# Recognizing a helix and its neighboring strands on a UPF0102 protein

A surface that mixes greasy side chains with polar groups poses a double problem: a binder must cover the hydrocarbon while replacing the hydrogen bonds that the polar groups made with water. The UPF0102 protein GXZ86_02520, from Eubacteriales, presented such a surface to a nanobody. All structures and binding effects here were predicted, and none of these nanobodies was made or assayed.

Target sequence: MKKSYEKGLQGEQIAAQYLEAIGYKILKTRYRIIGGEIDLIVKDGDVTCFVEVKYRPDARLGDALDAITEKKLARIAYAKKVWLQEHPATKTRTDIVEITRAGVRLLKGE

Starting nanobody: QVQLVETGGGLVQPGGSLRLSCTASGFTFENYVMTWYRQAPGKQRELVAVILPIGIPINYTDSVRGRFTISRDNTKNMVYLQMNSLKPEDTAVYYCNVAMKNSWGQGTQVTVSS

Computed backbone of the complex, before any changes:
């Protein structure tokens, strides 16, 4: 319980720190609204990126990603809609940041 | 207050080696991603290598891959950069940095010249 919660929080913090270190601008961490959630919202230049973090310290880099459930996808889509109503953007992307013992993999959507 | 002190720079011939050290204080070092950057004359600061809190090095820039090794000692609040097979294009001021603290040290000069 504590271990799982600490890993989740640690993973999101590490991902934000990593993305900032490689040149992204962090706009929001742990965006939570009724009916929706996004782990990180960042800027890659003029592109607004909605980021899902997978923190898997026991997995190898390149192992198959667990599928994001349809329920989770719907919650993400709703949170994106709400964010964009408040913060209009012309270019958006949804990314996955996977953190394992082997390193970090950034999977850019398009 | 966050403090980062880089040491270990110097003048070295091509093919030589240097080990840079960074002493960190003023934050819970073991919880943070640490990075090395470098800035050559007339160029923008560029990322060299990133190391996770758990000691896993990642994201070496291509020009240093296989030659440089980032490491850390969380018991001493230290980050290191072992630089082997140095080339003239590695000449720069090297900085360590802690992510999301907007804090930089003075850097340490590395000069690779025949």
């Amino acid at each position: 319980m504590k271990k799982s919660y600490e890993k989740g929080l640690q993973g999101e913090q590490i991902a934000a720190q990593y993305l900032e270190a490689i040149g992204y601008k962090i706009l929001k961490t742990r965006y939570r609204i009724i009916g929706g959630e996004i782990d990180l919202i960042v800027k890659d230049g003029d592109v607004t990126c909605f980021v899902e973090v997978k923190y898997r310290p026991d997995a190898r880099l390149g192992d198959a990603l667990d599928a994001i459930t349809e329920k989770k996808l719907a919650r993400i889509a709703y949170a994106k809609k709400v964010w964009l109503q408040e913060h209009p953007a012309t270019k958006t992307r949804t990314d996955i940041v996977e953190i394992t013992r082997a390193g970090v993999r950034l999977l850019k959507g398009e | 207050q966050v403090q980062l002190v880089e040491t270990g720079g110097g003048l070295v011939q091509p093919g030589g080696s240097l080990r840079l050290s960074c002493t960190a204080s003023g934050f819970t070092f073991e919880n943070y991603v640490m990075t090395w950057y470098r800035q050559a004359p007339g160029k923008q600061r560029e990322l060299v290598a990133v190391i996770l809190p758990i000691g896993i090095p990642i994201n070496y820039t291509d020009s240093v891959r296989g030659r440089f090794t980032i490491s850390r000692d969380n018991t001493k609040n230290m980050v290191y950069l072992q630089m082997n097979s140095l080339k003239p294009e590695d000449t720069a001021v090297y900085y360590c940095n802690v992510a999301m603290k907007n804090s930089w040290g003075q850097g340490t000069q590395v000069t690779v010249s025949s």

Numbering is sequential along each chain and follows no antibody scheme. The target offered a helix bearing I14, Q17, Y18, E20 and I22, beside a strand-and-turn segment from I99 to V104. Each variant was made from the best design so far, called the parent, and compared with it.

## Binder loops across the helix and turn

The pair V50Y and I56P was predicted to be very harmful. Binder V50 had grazed target Y18, and binder I56 had rested on target R101, but the variant could not be placed reliably. Either the bulky ring or the backbone restriction of proline might have disturbed CDR2.

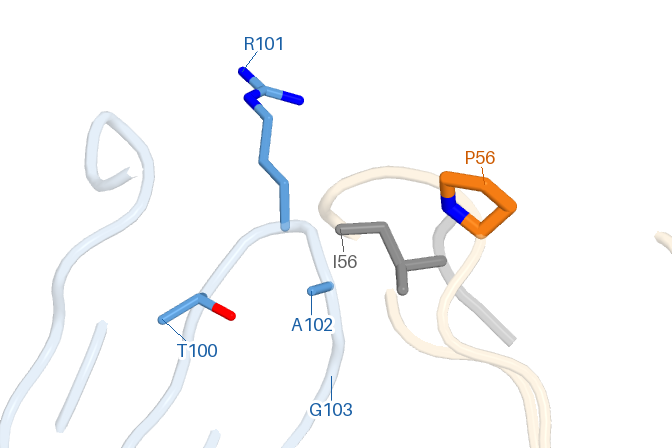
I56P near target T100 to G103, with the old side chain gray, the new one orange and target residues blue. The close-ups each come from a single predicted structure, whose polar contacts are dashed; some don't hold up in repeat predictions, and the text doesn't count them.

Combining N31L, L52W and M100R was also severely harmful in the prediction, leaving no dependable binding mode. Binder N31 had only brushed target Q17, whereas binder L52 had covered target V104. Binder M100 had lain across target A16, Q17 and E20, with a backbone hydrogen bond to E20. Larger side chains may have fitted these two packing sites poorly.

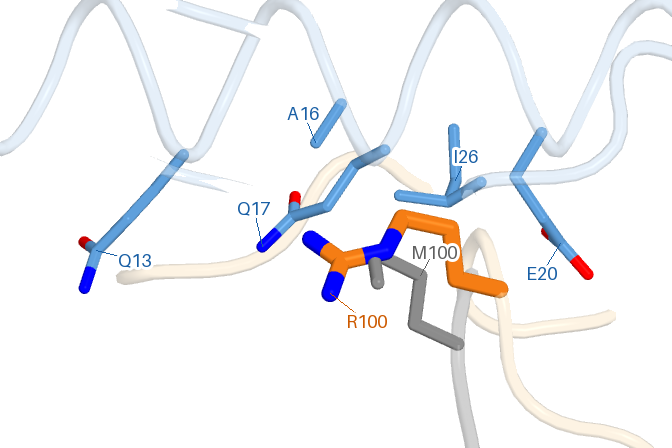
M100R laid onto the parent's pose, beside target A16, Q17 and E20.

I54Y with I56V was predicted to be helpful, and this variant became the parent. Binder I54 had lacked a steady partner, but tyrosine lay against target R101 and hydrogen-bonded to the backbone of target T100. The shorter V56 only skimmed the target's turn. Binder L52 gained contact with target G103, while binder N59 lost its packing on target Y18. The new hold on the turn plausibly outweighed the losses.

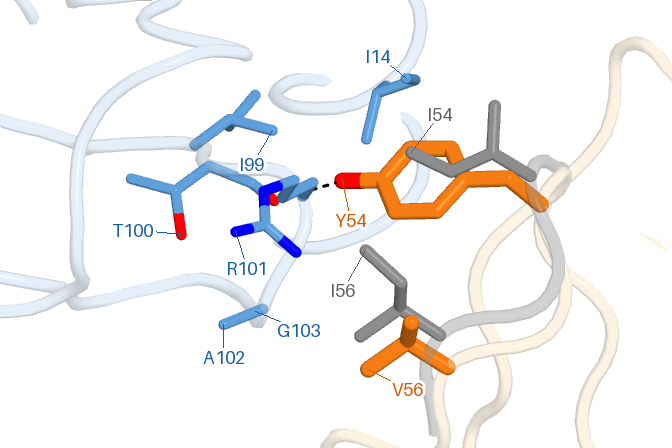
I54Y and I56V beside target T100, R101, A102 and G103.

## CDR2 around target I14 and V104

A large harmful effect was predicted for P53S, Y54F and V56I together. No reliable complex emerged. Serine replaced the rigid binder proline that had sat on target I14, and phenylalanine lacked the hydroxyl that presumably bonded to target T100. Either seemed a likelier cause than restoring the original I56.

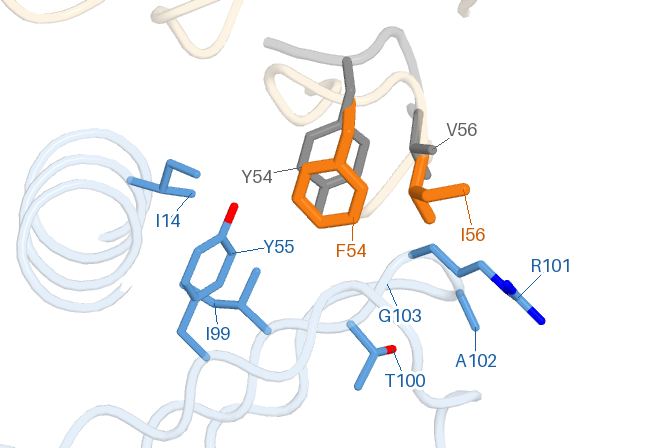
Y54F and V56I with target I14 and I99 to G103.

The variant carrying Y32D, L52Y and P53N was predicted to be strongly harmful to binding. In the parent, these binder positions had met target Q17, G103 with V104, and I14, respectively; afterward the binding geometry was uncertain. More polar groups opposite I14 and V104 may have shed water without finding partners.

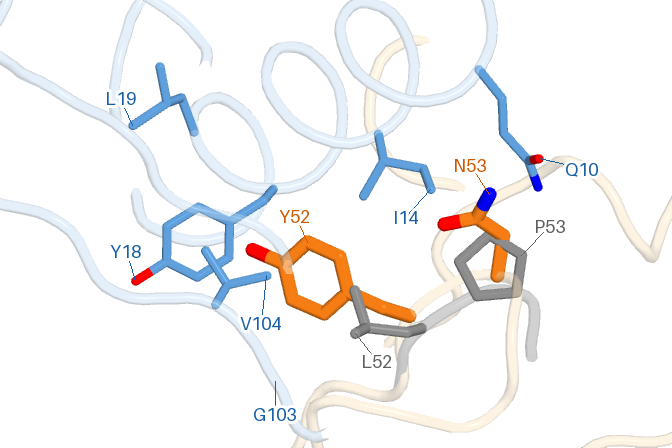
L52Y and P53N overlaid on the parent's pose, near target I14, G103 and V104.

Y32K paired with Y54I was computed to be very harmful. It removed two binder rings, one against target Q17 and one against target R101, along with the side chain bonded to target T100. With no trustworthy structure, the loss could not be traced to either mutation.

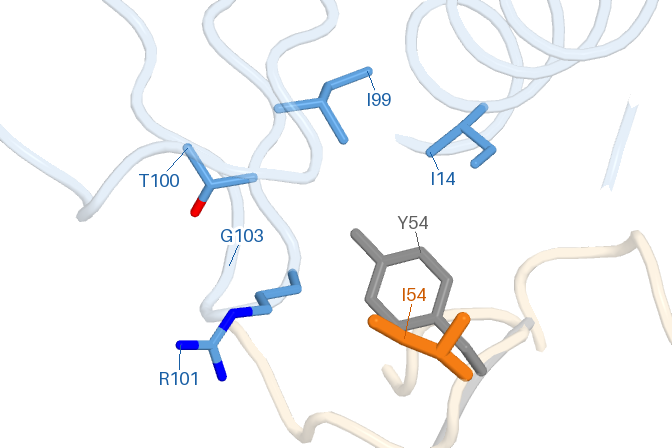
Y54I placed on the parent's pose, near target T100 and R101.

For V50T with L52A, the prediction was again severely harmful, with no settled placement. Binder V50 had touched target A21 in this parent, and binder L52 had covered target G103 and V104. Threonine added polarity and alanine removed three carbons, probably eroding the nonpolar contact.

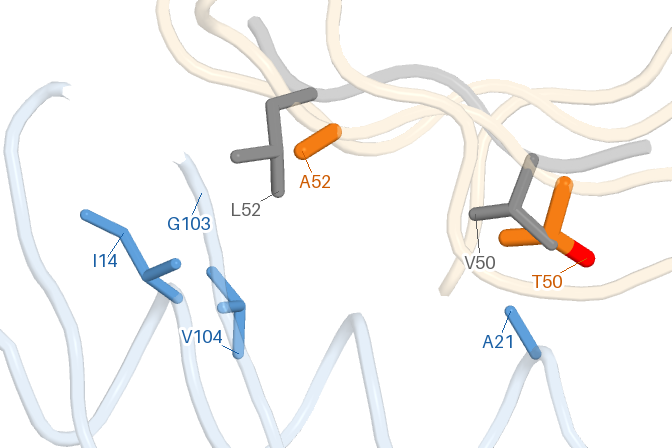
L52A and V50T with target I14, A21, G103 and V104.

P53L and Y54A were jointly predicted to be highly harmful, and the complex became ill-defined. Leucine kept hydrocarbon available for target I14 but gave up proline's hold on the loop's shape. Alanine could not reproduce tyrosine's reach toward target T100 and R101.

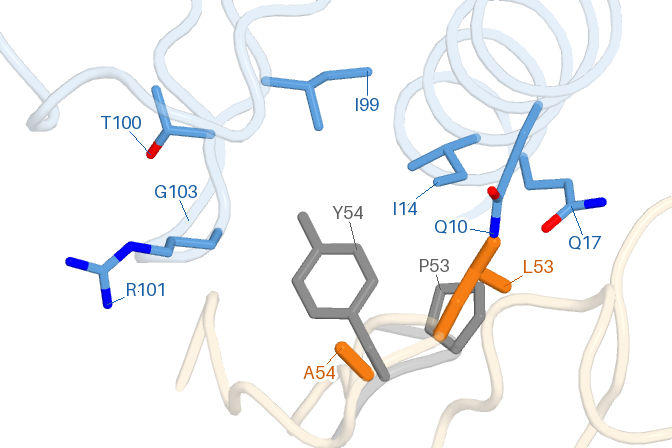
Y54A and P53L superimposed on the parent's pose, near target I14, T100 and R101.

## The target's R101 turn and Q17

Together, Y54I, I58T and K101G were predicted to be helpful, and all three were carried forward. Binder I54 exchanged the tyrosine's contacts for a backbone hydrogen bond to target R101. Binder T58 kept target Y18 and V104 but released G103, and binder N59 now both lay against Y18 and hydrogen-bonded to it. Binder L52 lost target G103, and binder M100 lost its bond to target E20.

Binder position 101 had no steady contact before or after. Because Y54I had also appeared in a harmful pair, its effect probably depended on the accompanying mutations, perhaps through a small resettling of CDR2.

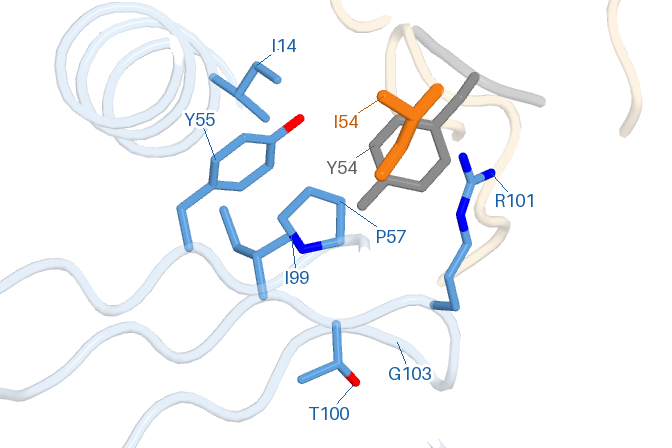
Y54I among target Y55, P57, T100 and R101.

Y32R, V56L and N59R made a set predicted to be harmful, though less so than the earlier setbacks. Binder R32 only brushed target Q17. Binder V56 had by now settled on target R101 and G103, whereas leucine merely skimmed the turn. Binder R59 reached target I22 but gave up both interactions with Y18. Binder I54 also lost its bond to R101, and recovery of the bond from binder M100 to target E20 apparently did not compensate.

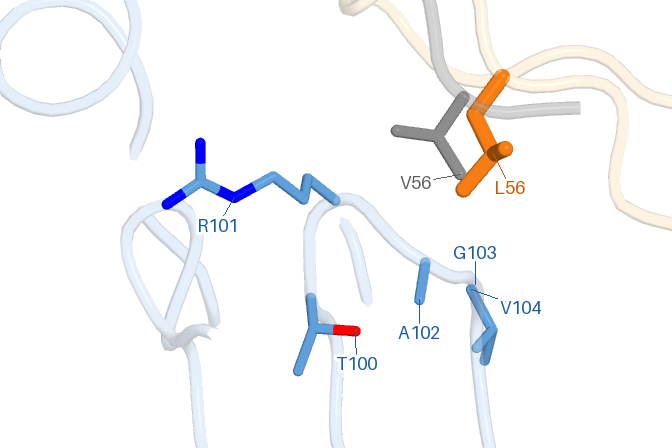
V56L beside target T100 to V104.

The CDR1 mutations N31I and Y32K were helpful in the prediction and entered the parent. Binder position 31 kept the backbone hydrogen bond it now made to target Q17, an interaction that needs no polar side chain. K32 touched Q17 more lightly than tyrosine had. The gains appeared in CDR3, where M100 recovered packing on target A16 and its bond to target E20, suggesting an indirect benefit. Y32K and Y54I, very harmful as a pair in an earlier parent, now coexisted.

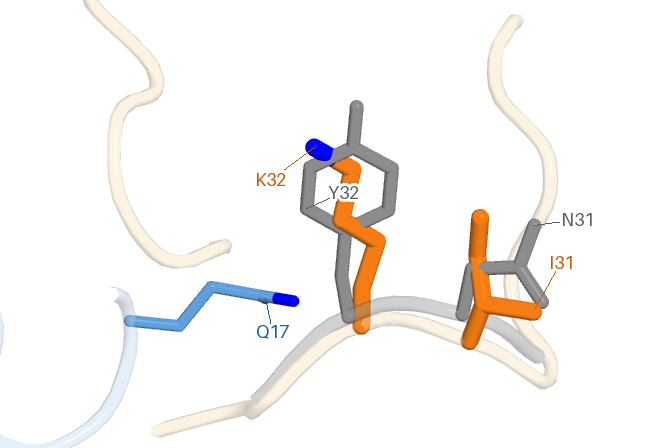
N31I and Y32K beside target Q17.

## Target Y18 and the surrounding surface

Introducing V50Y, V56H and T58V was predicted to be very harmful, and no credible arrangement was found. Binder V50 had lightly touched target Y18 and I22, binder T58 had rested on Y18, and binder V56 had lain on the turn. Valine resembles threonine in size, so crowding by one of the new rings seemed the likelier explanation.

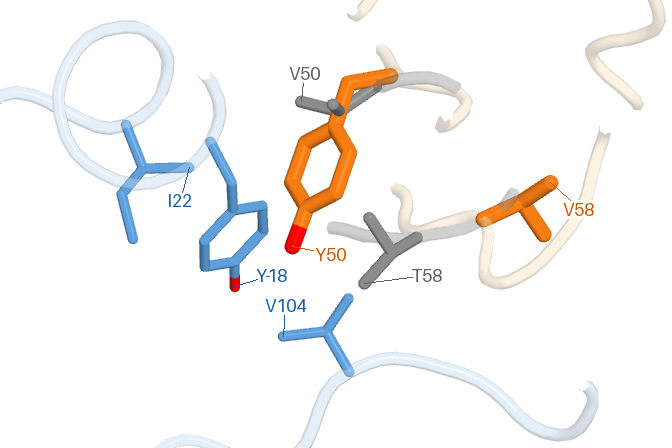
V50Y and T58V laid onto the parent's pose, with target Y18, I22 and V104.

L52K with N59Y came out as strongly harmful in the modelling, without a reliable complex. Lysine put a charge where binder L52 had bridged the nonpolar target residues I14 and V104. Tyrosine replaced a compact amide that had bonded to target Y18 and fitted against Y18 and I22. Either mismatch could have sufficed.

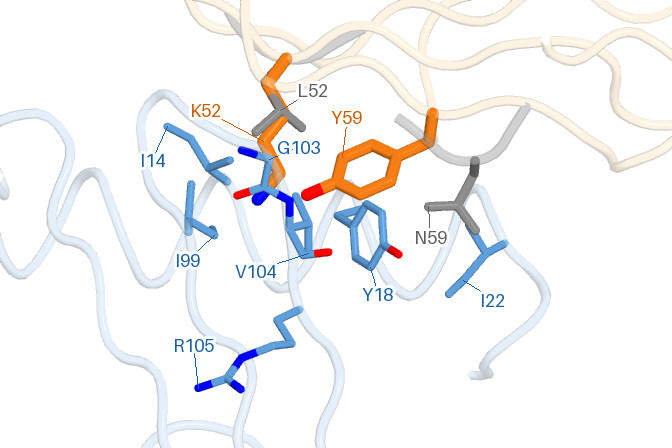
N59Y and L52K overlaid on the parent's pose, near target I14, Y18, I22 and V104.

The prediction for V50Y, T58M and N59V was likewise very harmful, and the nanobody's position was unresolved. All three binder positions had bordered target Y18. Two grew larger and the third lost its hydrogen-bonding group, which may have spoiled the fit around that ring.

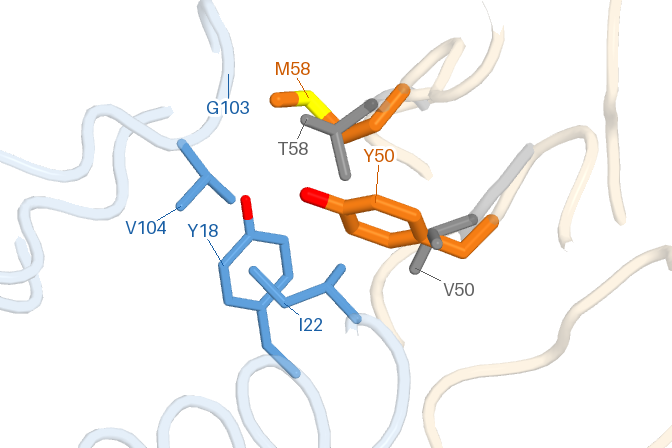
V50Y and T58M placed on the parent's pose, beside target Y18, I22 and V104.

K32N and I54L were predicted to be highly harmful, although a defined complex remained. Binder N32 gained a hydrogen bond to target Q17, but binder I31 lost its own. Binder L54 only grazed target Y55 and P57, without the backbone bond to target R101. Target I14 gained contact with binder V33 and lost it with L52. One new side-chain bond apparently could not repay two lost backbone bonds.

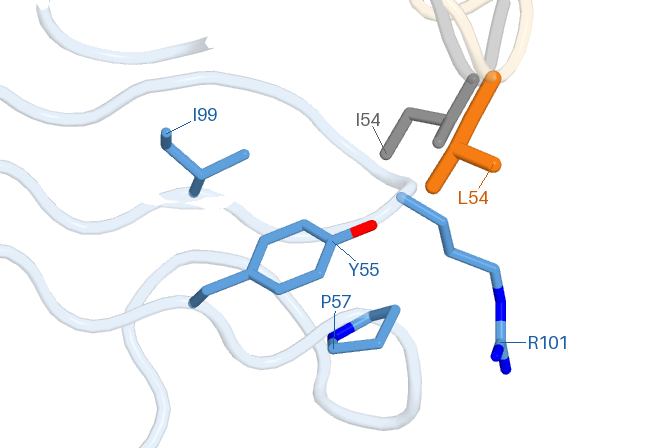
I54L with target Y55, P57, I99 and R101.

A severely harmful outcome was predicted for V33L, I54Q and N59L, with no convincing placement. The replaced binder residues had each made a hydrogen bond: V33 and I54 through the backbone to target Q17 and R101, and N59 to target Y18. Leucine could not replace the amide, and the other mutations may have shifted the backbone.

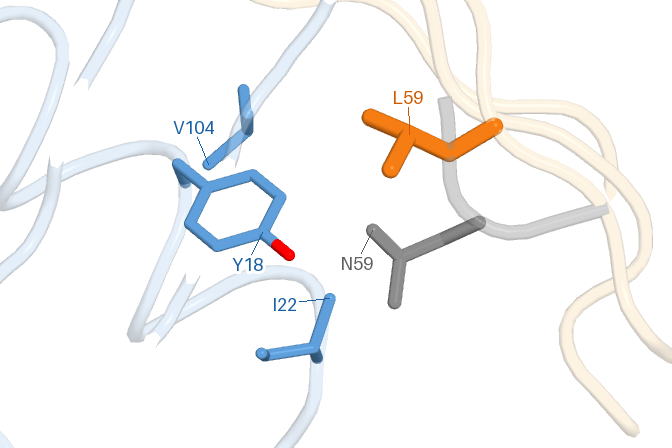
N59L superimposed on the parent's pose, near target Y18, I22 and V104.

## The interface as a whole

The best design carried N31I, Y32K, I56V, I58T and K101G, with position 54 returned to isoleucine. Relative to the start, this combination was predicted to be very helpful, and its interface was modelled with confidence.

Final nanobody: QVQLVETGGGLVQPGGSLRLSCTASGFTFEIKVMTWYRQAPGKQRELVAVILPIGVPTNYTDSVRGRFTISRDNTKNMVYLQMNSLKPEDTAVYYCNVAMGNSWGQGTQVTVSS

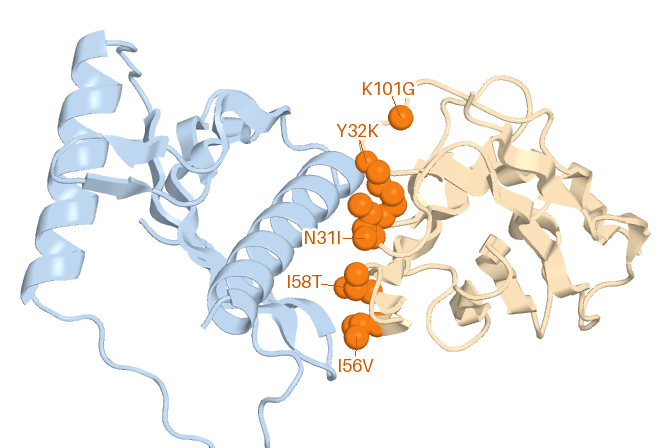
The whole final complex, with the target pale blue, the binder pale orange and side chains that differ from the start as orange spheres.

The predictions favored a modestly sized nonpolar center, with binder L52 across target I14 and V104 and binder P53 on I14. Around target Y18 they favored the compact binder residues V50 and T58 and the hydrogen-bonding amide of N59. At the turn, they favored branched aliphatic residues, with binder I54 bonding through its backbone to target R101 and binder V56 resting on R101 and G103.

Along the helix, the favored binder held target Q17 through backbone bonds from I31 and V33 and packing from V33 and A99. Binder Y37 bonded to the backbone of target A21, and the flexible, uncharged binder M100 spanned target A16, Q17 and E20.

The predictions disfavored every variant with tyrosine at binder position 50 or a replacement for L52, P53 or N59. Those mutations always came with others, so they marked risks without proving individual causes. Overall, the models favored keeping the close nonpolar fit and backbone hydrogen bonds, and avoiding added bulk or charge at the center.